A binder for this site on the DarT domain-containing protein from Campylobacterales has to cover a chemically mixed surface. Nonpolar side chains lie among lysines, an arginine and a glutamate, with a polar loop alongside, so the problem is to bury the greasy parts without stranding a charge. All structures and outcomes described here are computed predictions, and none comes from an experiment.

Target sequence: MDVKAALSQYGIKSVYHFTDKANLPTIQKYGIQSLKNIFNLNIPVQHFGAEELSHMLDERRGLDKYVHLSFVQDHPMYHVAKARGNIIDPIWIELDISVLLEQKTLFCDKVANQTNSHLFDVKGVLKFIDFDSLVYSKDFNTKKEARKAEILVHDFIGTDKIKGIHYGK

Starting minibinder, 63 residues: MSRVEELEKALKELEKVSDILVNIFEAHKEEETEAIDKIEQLAYWLDYIQDTLRDVIEEEKKQ

Modelled complex:
């Protein structure tokens, strides 16, 4: 079963990026940029702290060259970002699931900047990521741990991939 | 006690506090009050602290 069809059986038909509403004009102009591109190209980001935490920085492993996404409209780091004040006016950007299939896209079954995390390609997605817990678990800790999984899209995501914007808590 | 053992002891205490907060949230989440929302956010923040401490412990073990 291919990954897109398997994810659809879990009800996963889009993927998501969280940020602050203040960043939306920049995103609508430049797309969602990796943190490396934001710095190297001087892209104006209105609320940089939201993007910094969303991108889970670790330059030593090259994580800053990726845009970091969630499989669902929830991620433990979203709640951390809100609690710390990195996000004041939260939004989720809904993205075309086709970004999963781009040649350089990588994945992680935990927060990518954690020690001993391992990045894998699309062949590992159904093997290493616990989608049953991520979508269906009723246990807070089990669901939380599964939802740490990330999609890492190389460089940037163009505006043509944006399907919608979700506001709120 | 070694530094690794001290850090692991600290982690176990954080896990206990985290379990208490999660249990409070789960028992009261239907209230949807500001206080219960803050407890949920603290549980996520504490989980992040625990993961950071686990990273420190793993780095100490590699010496």
């Amino acid at each position: 079963m291919d990954v897109k069809a398997a994810l659809s059986q879990y009800g996963i038909k889009s993927v998501y990026h969280f940020t602050d509403k203040a960043n939306l004009p920049t995103i609508q102009k430049y797309g969602i940029q990796s943190l490396k591109n934001i710095f190297n190209l001087n892209i104006p980001v209105q609320h940089f702290g939201a993007e910094e935490l969303s991108h889970m920085l670790d330059e030593r492993r090259g994580l800053d060259k990726y845009v970091h996404l969630s499989f669902v409209q929830d991620h433990p780091m979203y709640h951390v970002a809100k609690a710390r004040g990195n996000i004041i006016d939260p939004i989720w950007i809904e993205l075309d699931i086709s970004v999963l299939l781009e040649q350089k896209t990588l994945f992680c079954d935990k927060v990518a900047n954690q020690t001993n995390s391992h990045l894998f390609d699309v062949k590992g997605v159904l093997k290493f990521i616990d989608f049953d817990s991520l979508v269906y678990s009723k246990d807070f800790n089990t669901k939380k741990e599964a939802r740490k999984a990330e999609i890492l899209v190389h460089d940037f995501i163009g505006t043509d991939k944006i399907k919608g914007i979700h506001y709120g808590k | 006690m070694s530094r690794v053992e001290e850090l692991e002891k600290a982690l176990k205490e954080l896990e206990k506090v985290s379990d208490i907060l999660v249990n409070i949230f789960e028992a009261h989440k239907e209230e949807e009050t500001e206080a219960i929302d803050k407890i949920e956010q603290l549980a996520y923040w504490l989980d992040y602290i625990q993961d950071t401490l686990r990273d420190v412990i793993e780095e100490e073990k590699k010496q």

The binder's first helix sets V22, F25 and E26 against the target's F140. Its second helix does the rest: Y44 sits among the target's P76, H79, F140 and K144, W45 and Y48 cover the stretch from M77 to R84, D37, D47 and D51 pair with target lysines, and D55 hydrogen-bonds to the loop at T115. Every replacement is in the binder, and the residues it contacts are the target's unless stated otherwise. Each mutant is compared with the working design, the best so far, and carries two replacements whose effects usually cannot be separated.

With F25Y and E58K, predicted affinity is about unchanged. Tyrosine keeps the contact with F140. E58 only skims T115 and N116, and the lysine rests on N116 but comes near the like charge of K110, perhaps offsetting any gain. The starting sequence remains the working design.

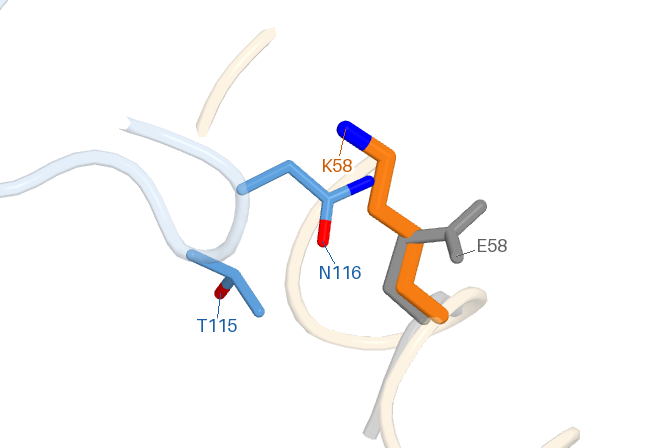
E58K near T115 and N116, with the old side chain gray, the new one orange and the target's residues blue. In every panel, a dashed line is a polar contact in that particular model; the text goes by what most predictions agree on, which may be fewer bonds.

For Y44F with D47E, predicted affinity falls sharply. F44 keeps the tyrosine's neighbors, and E47 keeps the salt bridges to K144 and K148. Further along the helix, D51 gains a hydrogen bond to Q114 while D55 loses touch with it. These small shifts do not explain so large a loss, and both replacements are dropped.

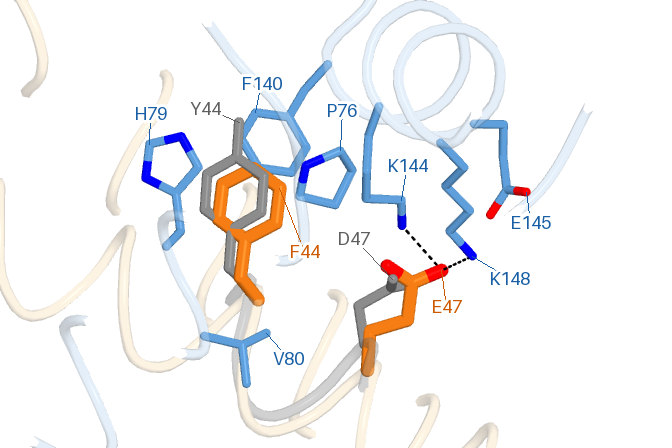
Y44F and D47E among P76, H79, F140, K144 and K148.

V22W with W45Y is predicted to be very harmful. W22 reaches past F140 to K144, and Y45 adds V80 to the contacts with A83 and R84. However, the binder's D47 no longer lies against K144 and loses its salt bridge to K148. The bulky tryptophan may be crowding this charged cluster.

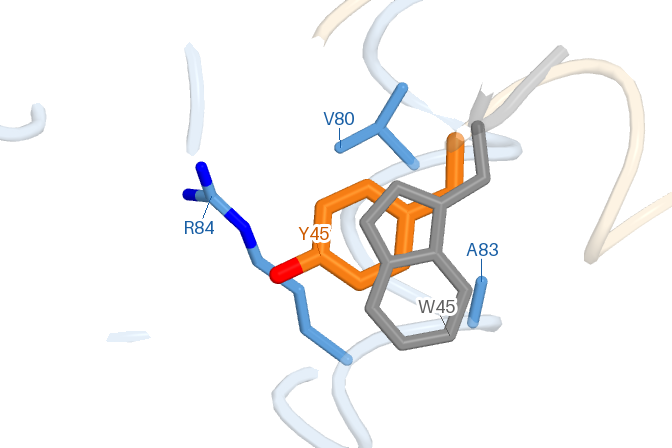
W45Y beside V80, A83 and R84.

E40K with E59T is predicted to be harmless, though no improvement. Position 40 trades a glancing contact with F140 for one with H79, and position 59 grazes T115 either way. Both lie at the rim, where charge appears to matter little.

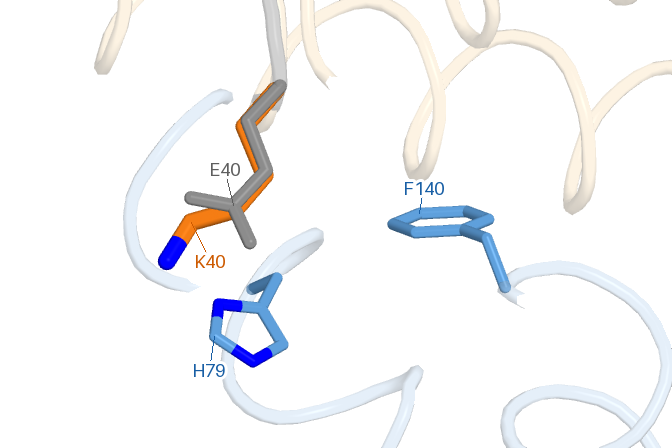
E40K near H79 and F140.

The predicted effect of F25L and E58Q is neutral. Leucine still meets F140, suggesting that an aromatic ring is optional here, and Q58 stays at the fringe of the loop. The binder's E26 slips off F140 toward the like-charged D139 without evident cost.

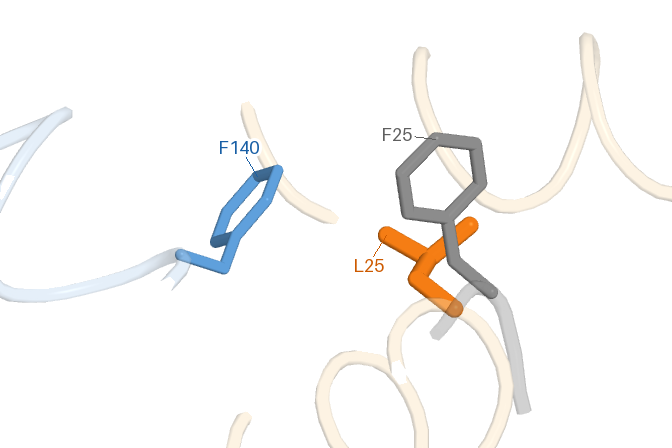
F25L next to F140.

D51Q with E58I leaves predicted affinity about where it was. Q51 keeps the contact with Q114 but gives up the salt bridge to K148, while I58 settles against T115. Either that bridge is dispensable or the new nonpolar contact makes up for it.

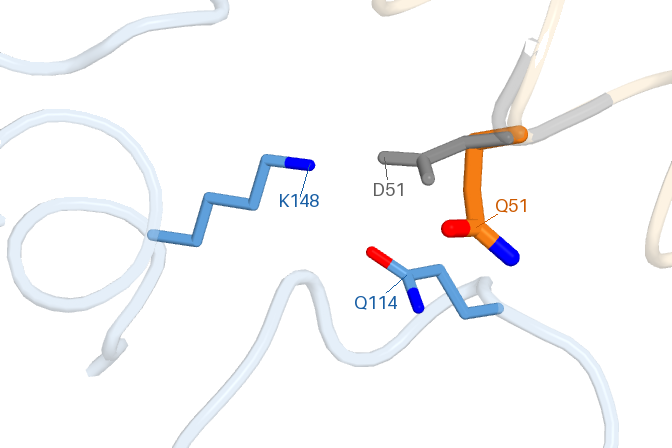
D51Q with Q114 and K148.

Y44E with Y48F has a strongly negative predicted effect. Both positions keep their neighbors, with F48 still on M77 and V80, and the binder's Q41 and W45 even gain contacts. A plausible cause is the carboxylate now placed between P76 and F140, where shedding water would be costly, though the lost hydroxyl at 48 may contribute.

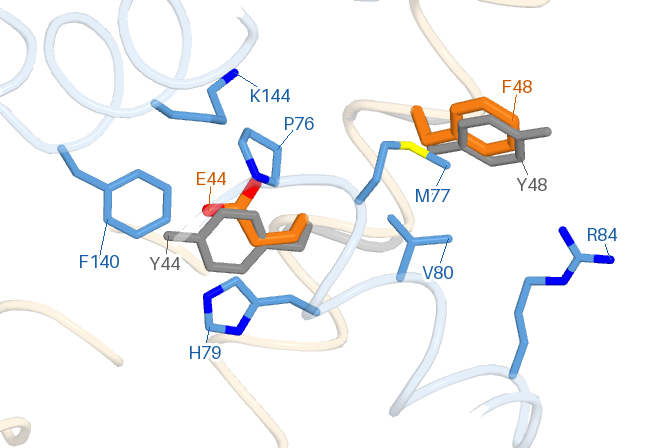
Y44E and Y48F among P76, M77, H79, V80, F140 and K144.

With Q41N and Y48H, predicted affinity rises. Q41 only brushes H79, K82 and A83, whereas the shorter asparagine hydrogen-bonds to H79 and fits against the other two. H48 covers M77 and V80 with a smaller, more polar ring. The new hydrogen bond is the most visible explanation, but either replacement could be responsible. Both enter the working design.

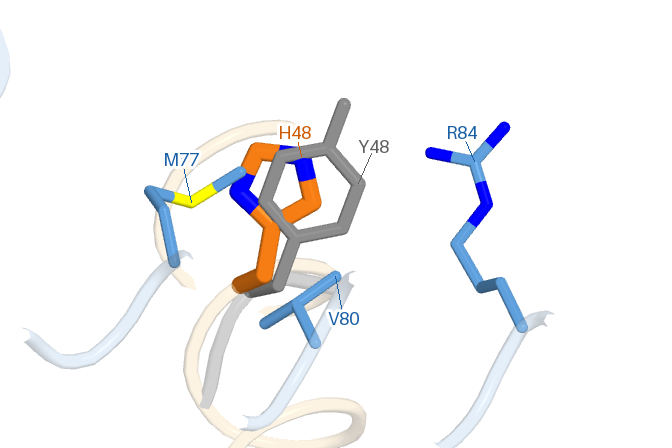
Y48H beside M77, V80 and R84.

Y44H with W45L is predicted to be helpful. H44 retains P76, H79, F140 and K144, and L45 retains A83 and R84. The binder's E40 and N41 now lie against H79, and D51 is no longer close to the like charge of E145. Smaller side chains may let the helix seat more snugly. The working design takes both, adding them to N41 and H48.

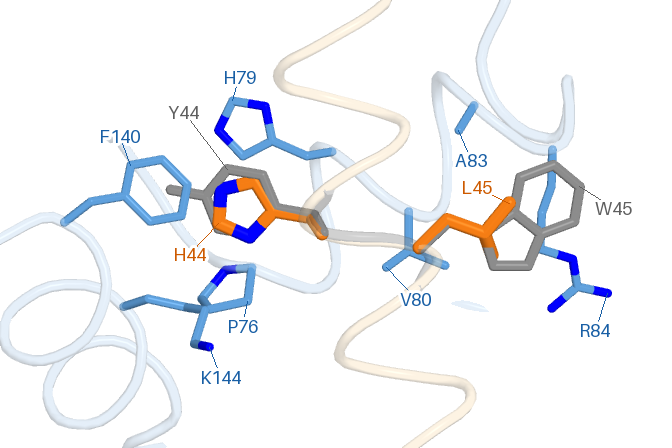
Y44H and W45L against P76, H79, A83, R84, F140 and K144.

Predicted affinity falls steeply with H44Q and D47E. Glutamine loses P76, perhaps because it lacks a ring to lay against the proline. E47 keeps its salt bridges, but the binder's D55 loses Q114 and its hydrogen bond to the T115 backbone. Both mutants containing D47E fare badly and loosen D55, hinting that the longer acid shifts the helix, although both also alter position 44.

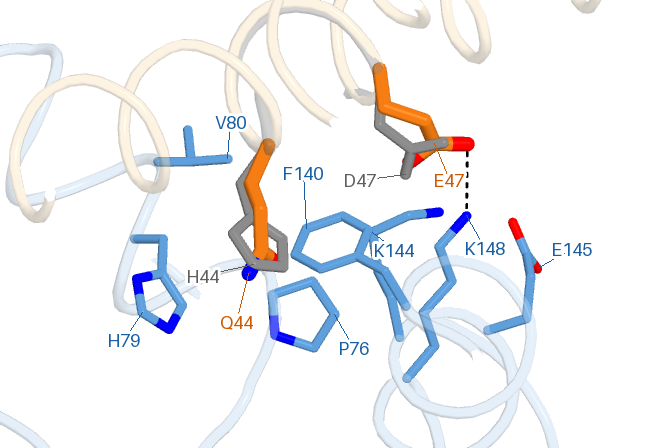
H44Q and D47E among P76, H79, F140, K144 and K148.

F25K with A43P is predicted to be highly harmful. K25 has no lasting contact with the target, and the binder's E26 also leaves F140. P43 touches F140 more fully than alanine does, but a mid-helix proline removes a backbone hydrogen bond and may distort the helix just ahead of H44. The binder's E40 leaves H79 and pairs with K169.

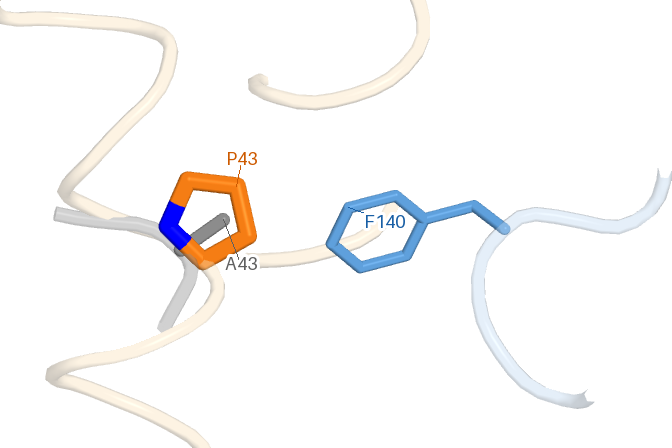
A43P next to F140.

The predicted effect of V22Q and E40M is negative. Q22 stays on F140 and adds a hydrogen bond to N141, while M40 lies on H79 as the glutamate does. The contacts do not account for the loss, though valine may simply be the better partner for a phenyl ring.

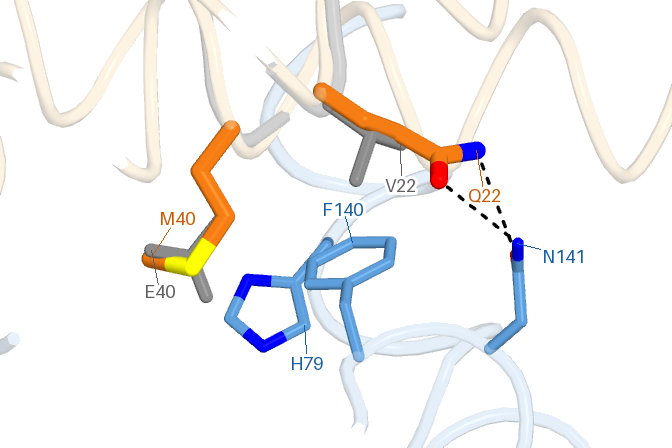
V22Q and E40M with H79, F140 and N141.

With D19E and N41R, predicted affinity falls. Position 19 loses only a faint contact with N141. R41 still touches H79, K82 and A83, but it gives up the hydrogen bond to H79 and brings a positive charge near a lysine, which seems the likelier cause. The binder's D51 also returns to the vicinity of E145.

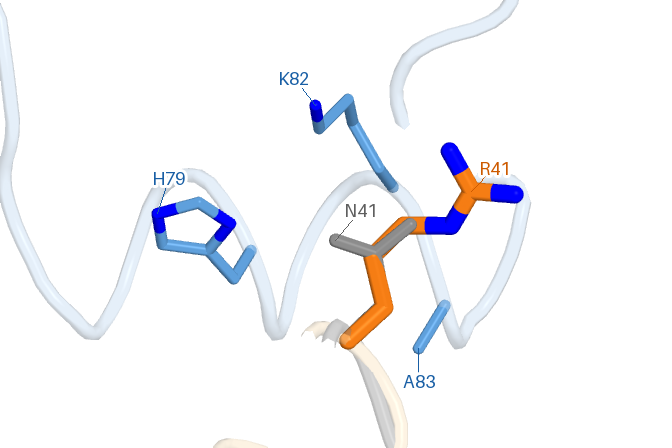
N41R beside H79, K82 and A83.

E26K with D47F is predicted to be harmful. K26 drifts off the target. F47 lies against F140 and K144 but cannot form the salt bridges to K144 and K148, and the binder's D51 and D55 lose contacts with the loop. Added nonpolar surface appears to be a poor exchange for that charge pairing.

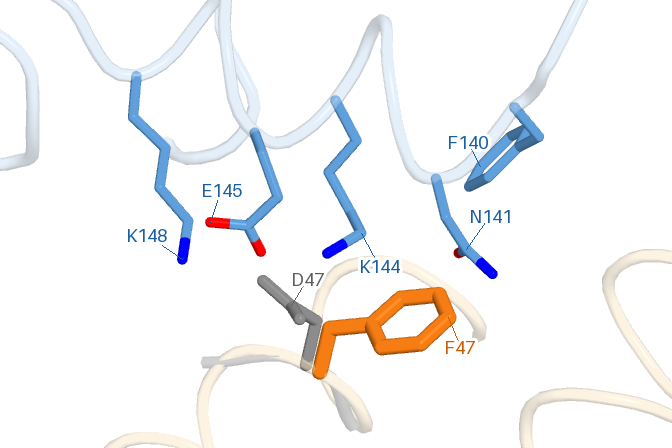
D47F among F140, K144, E145 and K148.

N41Y with D47K brings a large fall in predicted affinity. Y41 hydrogen-bonds to K82 instead of H79. K47 finds a hydrogen bond to N141, but it forfeits both salt bridges and puts a positive charge against K144, which probably repels it. The binder's E26, L45 and D51 lose contacts too, suggesting a broad disturbance.

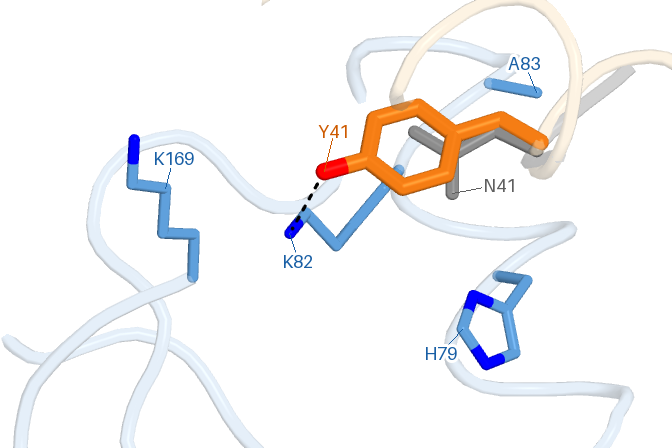
N41Y near H79, K82, A83 and K169.

E40R with E59D makes no clear difference to predicted affinity. R40 stays on H79 and approaches the like charge of K82, while the binder's D37 gains a salt bridge to that lysine, possibly compensating. D59 remains peripheral to T115. The working design keeps both glutamates.

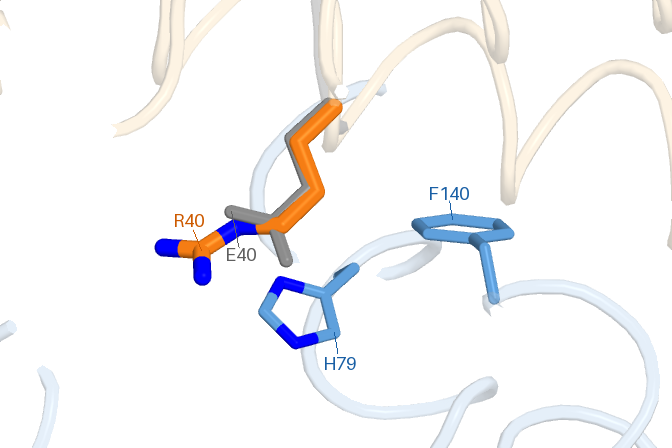
E40R near H79 and F140.

D19T with F25W is predicted to be harmless, with no gain to carry forward. T19 loses the slight contact with N141, and W25 meets F140 as phenylalanine, tyrosine and leucine do. The binder's A43 moves onto F140 as E26 moves off. Position 25 seems to accept nonpolar bulk in many shapes.

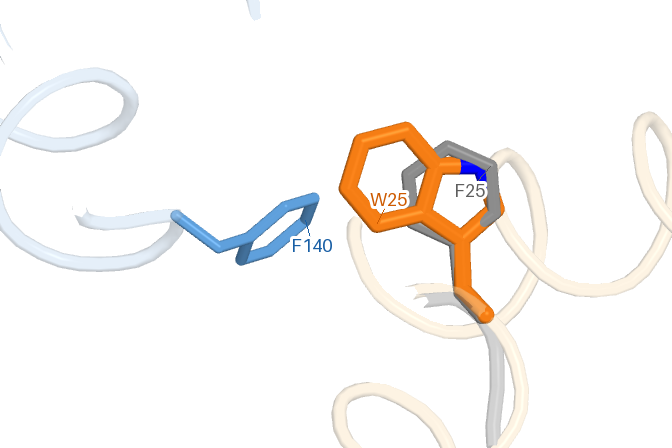
F25W next to F140.

For E26D and A43D, the predicted effect is negative. The shorter D26 hardly reaches F140, and D43 gains a salt bridge to K144. Since E26 leaves F140 in other mutants at no apparent cost, suspicion falls on D43, which puts a charge near the phenyl ring and favors a helix less than alanine does.

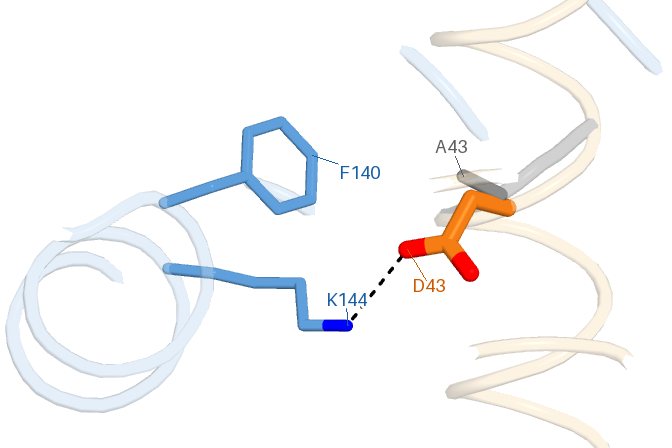
A43D with F140 and K144.

D47S with D51Y is predicted to be harmful. S47 hydrogen-bonds to K144, and Y51 stays on Q114 and bonds to the T115 backbone, but the salt bridges from both positions are gone. The binder's D55 also loses Q114 and its own bond to that backbone. Neutral hydrogen bonds apparently do not make up for the lost acids.

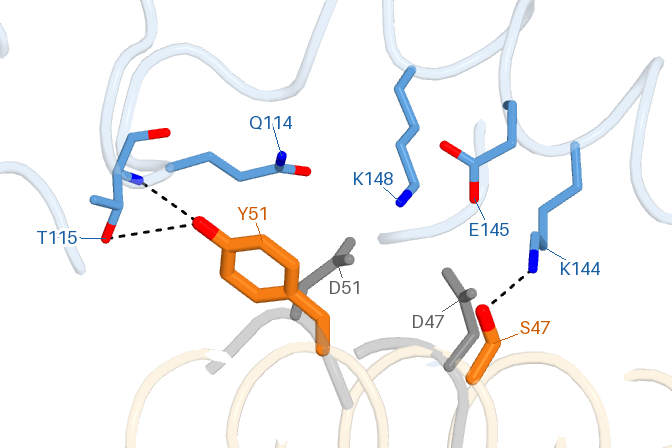
D47S and D51Y with Q114, T115, K144, E145 and K148.

The best design overall carries Q41N, Y44H, W45L and Y48H. Its predicted affinity is higher than that of the start, and its interface is modelled with confidence.

Final sequence: MSRVEELEKALKELEKVSDILVNIFEAHKEEETEAIDKIENLAHLLDHIQDTLRDVIEEEKKQ

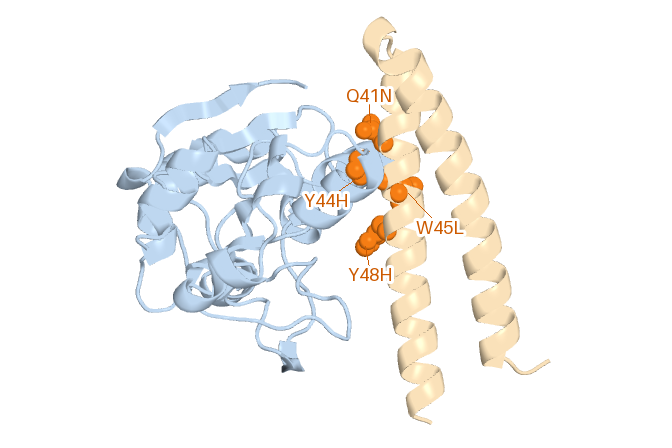
The whole final complex, with the target pale blue, the binder pale orange and the side chains that differ from the start as orange spheres.

On this target, the predictions favor compact side chains along the middle of the binder's second helix: asparagine at 41 to hydrogen-bond with H79, histidine at 44 among P76, H79, F140 and K144, leucine at 45 over A83 and R84, and histidine at 48 over M77 and V80. These arrive in pairs, so their individual shares are unknown. The predictions also favor aspartate at 47, facing K144 and K148, since every mutant that replaces it fares worse, even with glutamate. D55 is never replaced, but its loop contacts weaken in several poor mutants and look worth preserving.

Around the target's F140, the predictions favor valine at 22, alanine at 43 and a nonpolar or aromatic residue at 25. Positions 19, 40, 58 and 59 offer room for variation, and 51 tolerates glutamine, at least alongside I58. The choices to avoid, each judged in company with another replacement, are large side chains at 22 or 41, lysine at 25, proline or aspartate at 43, a side chain without a ring at 44 and, most consistently, any departure from aspartate at 47.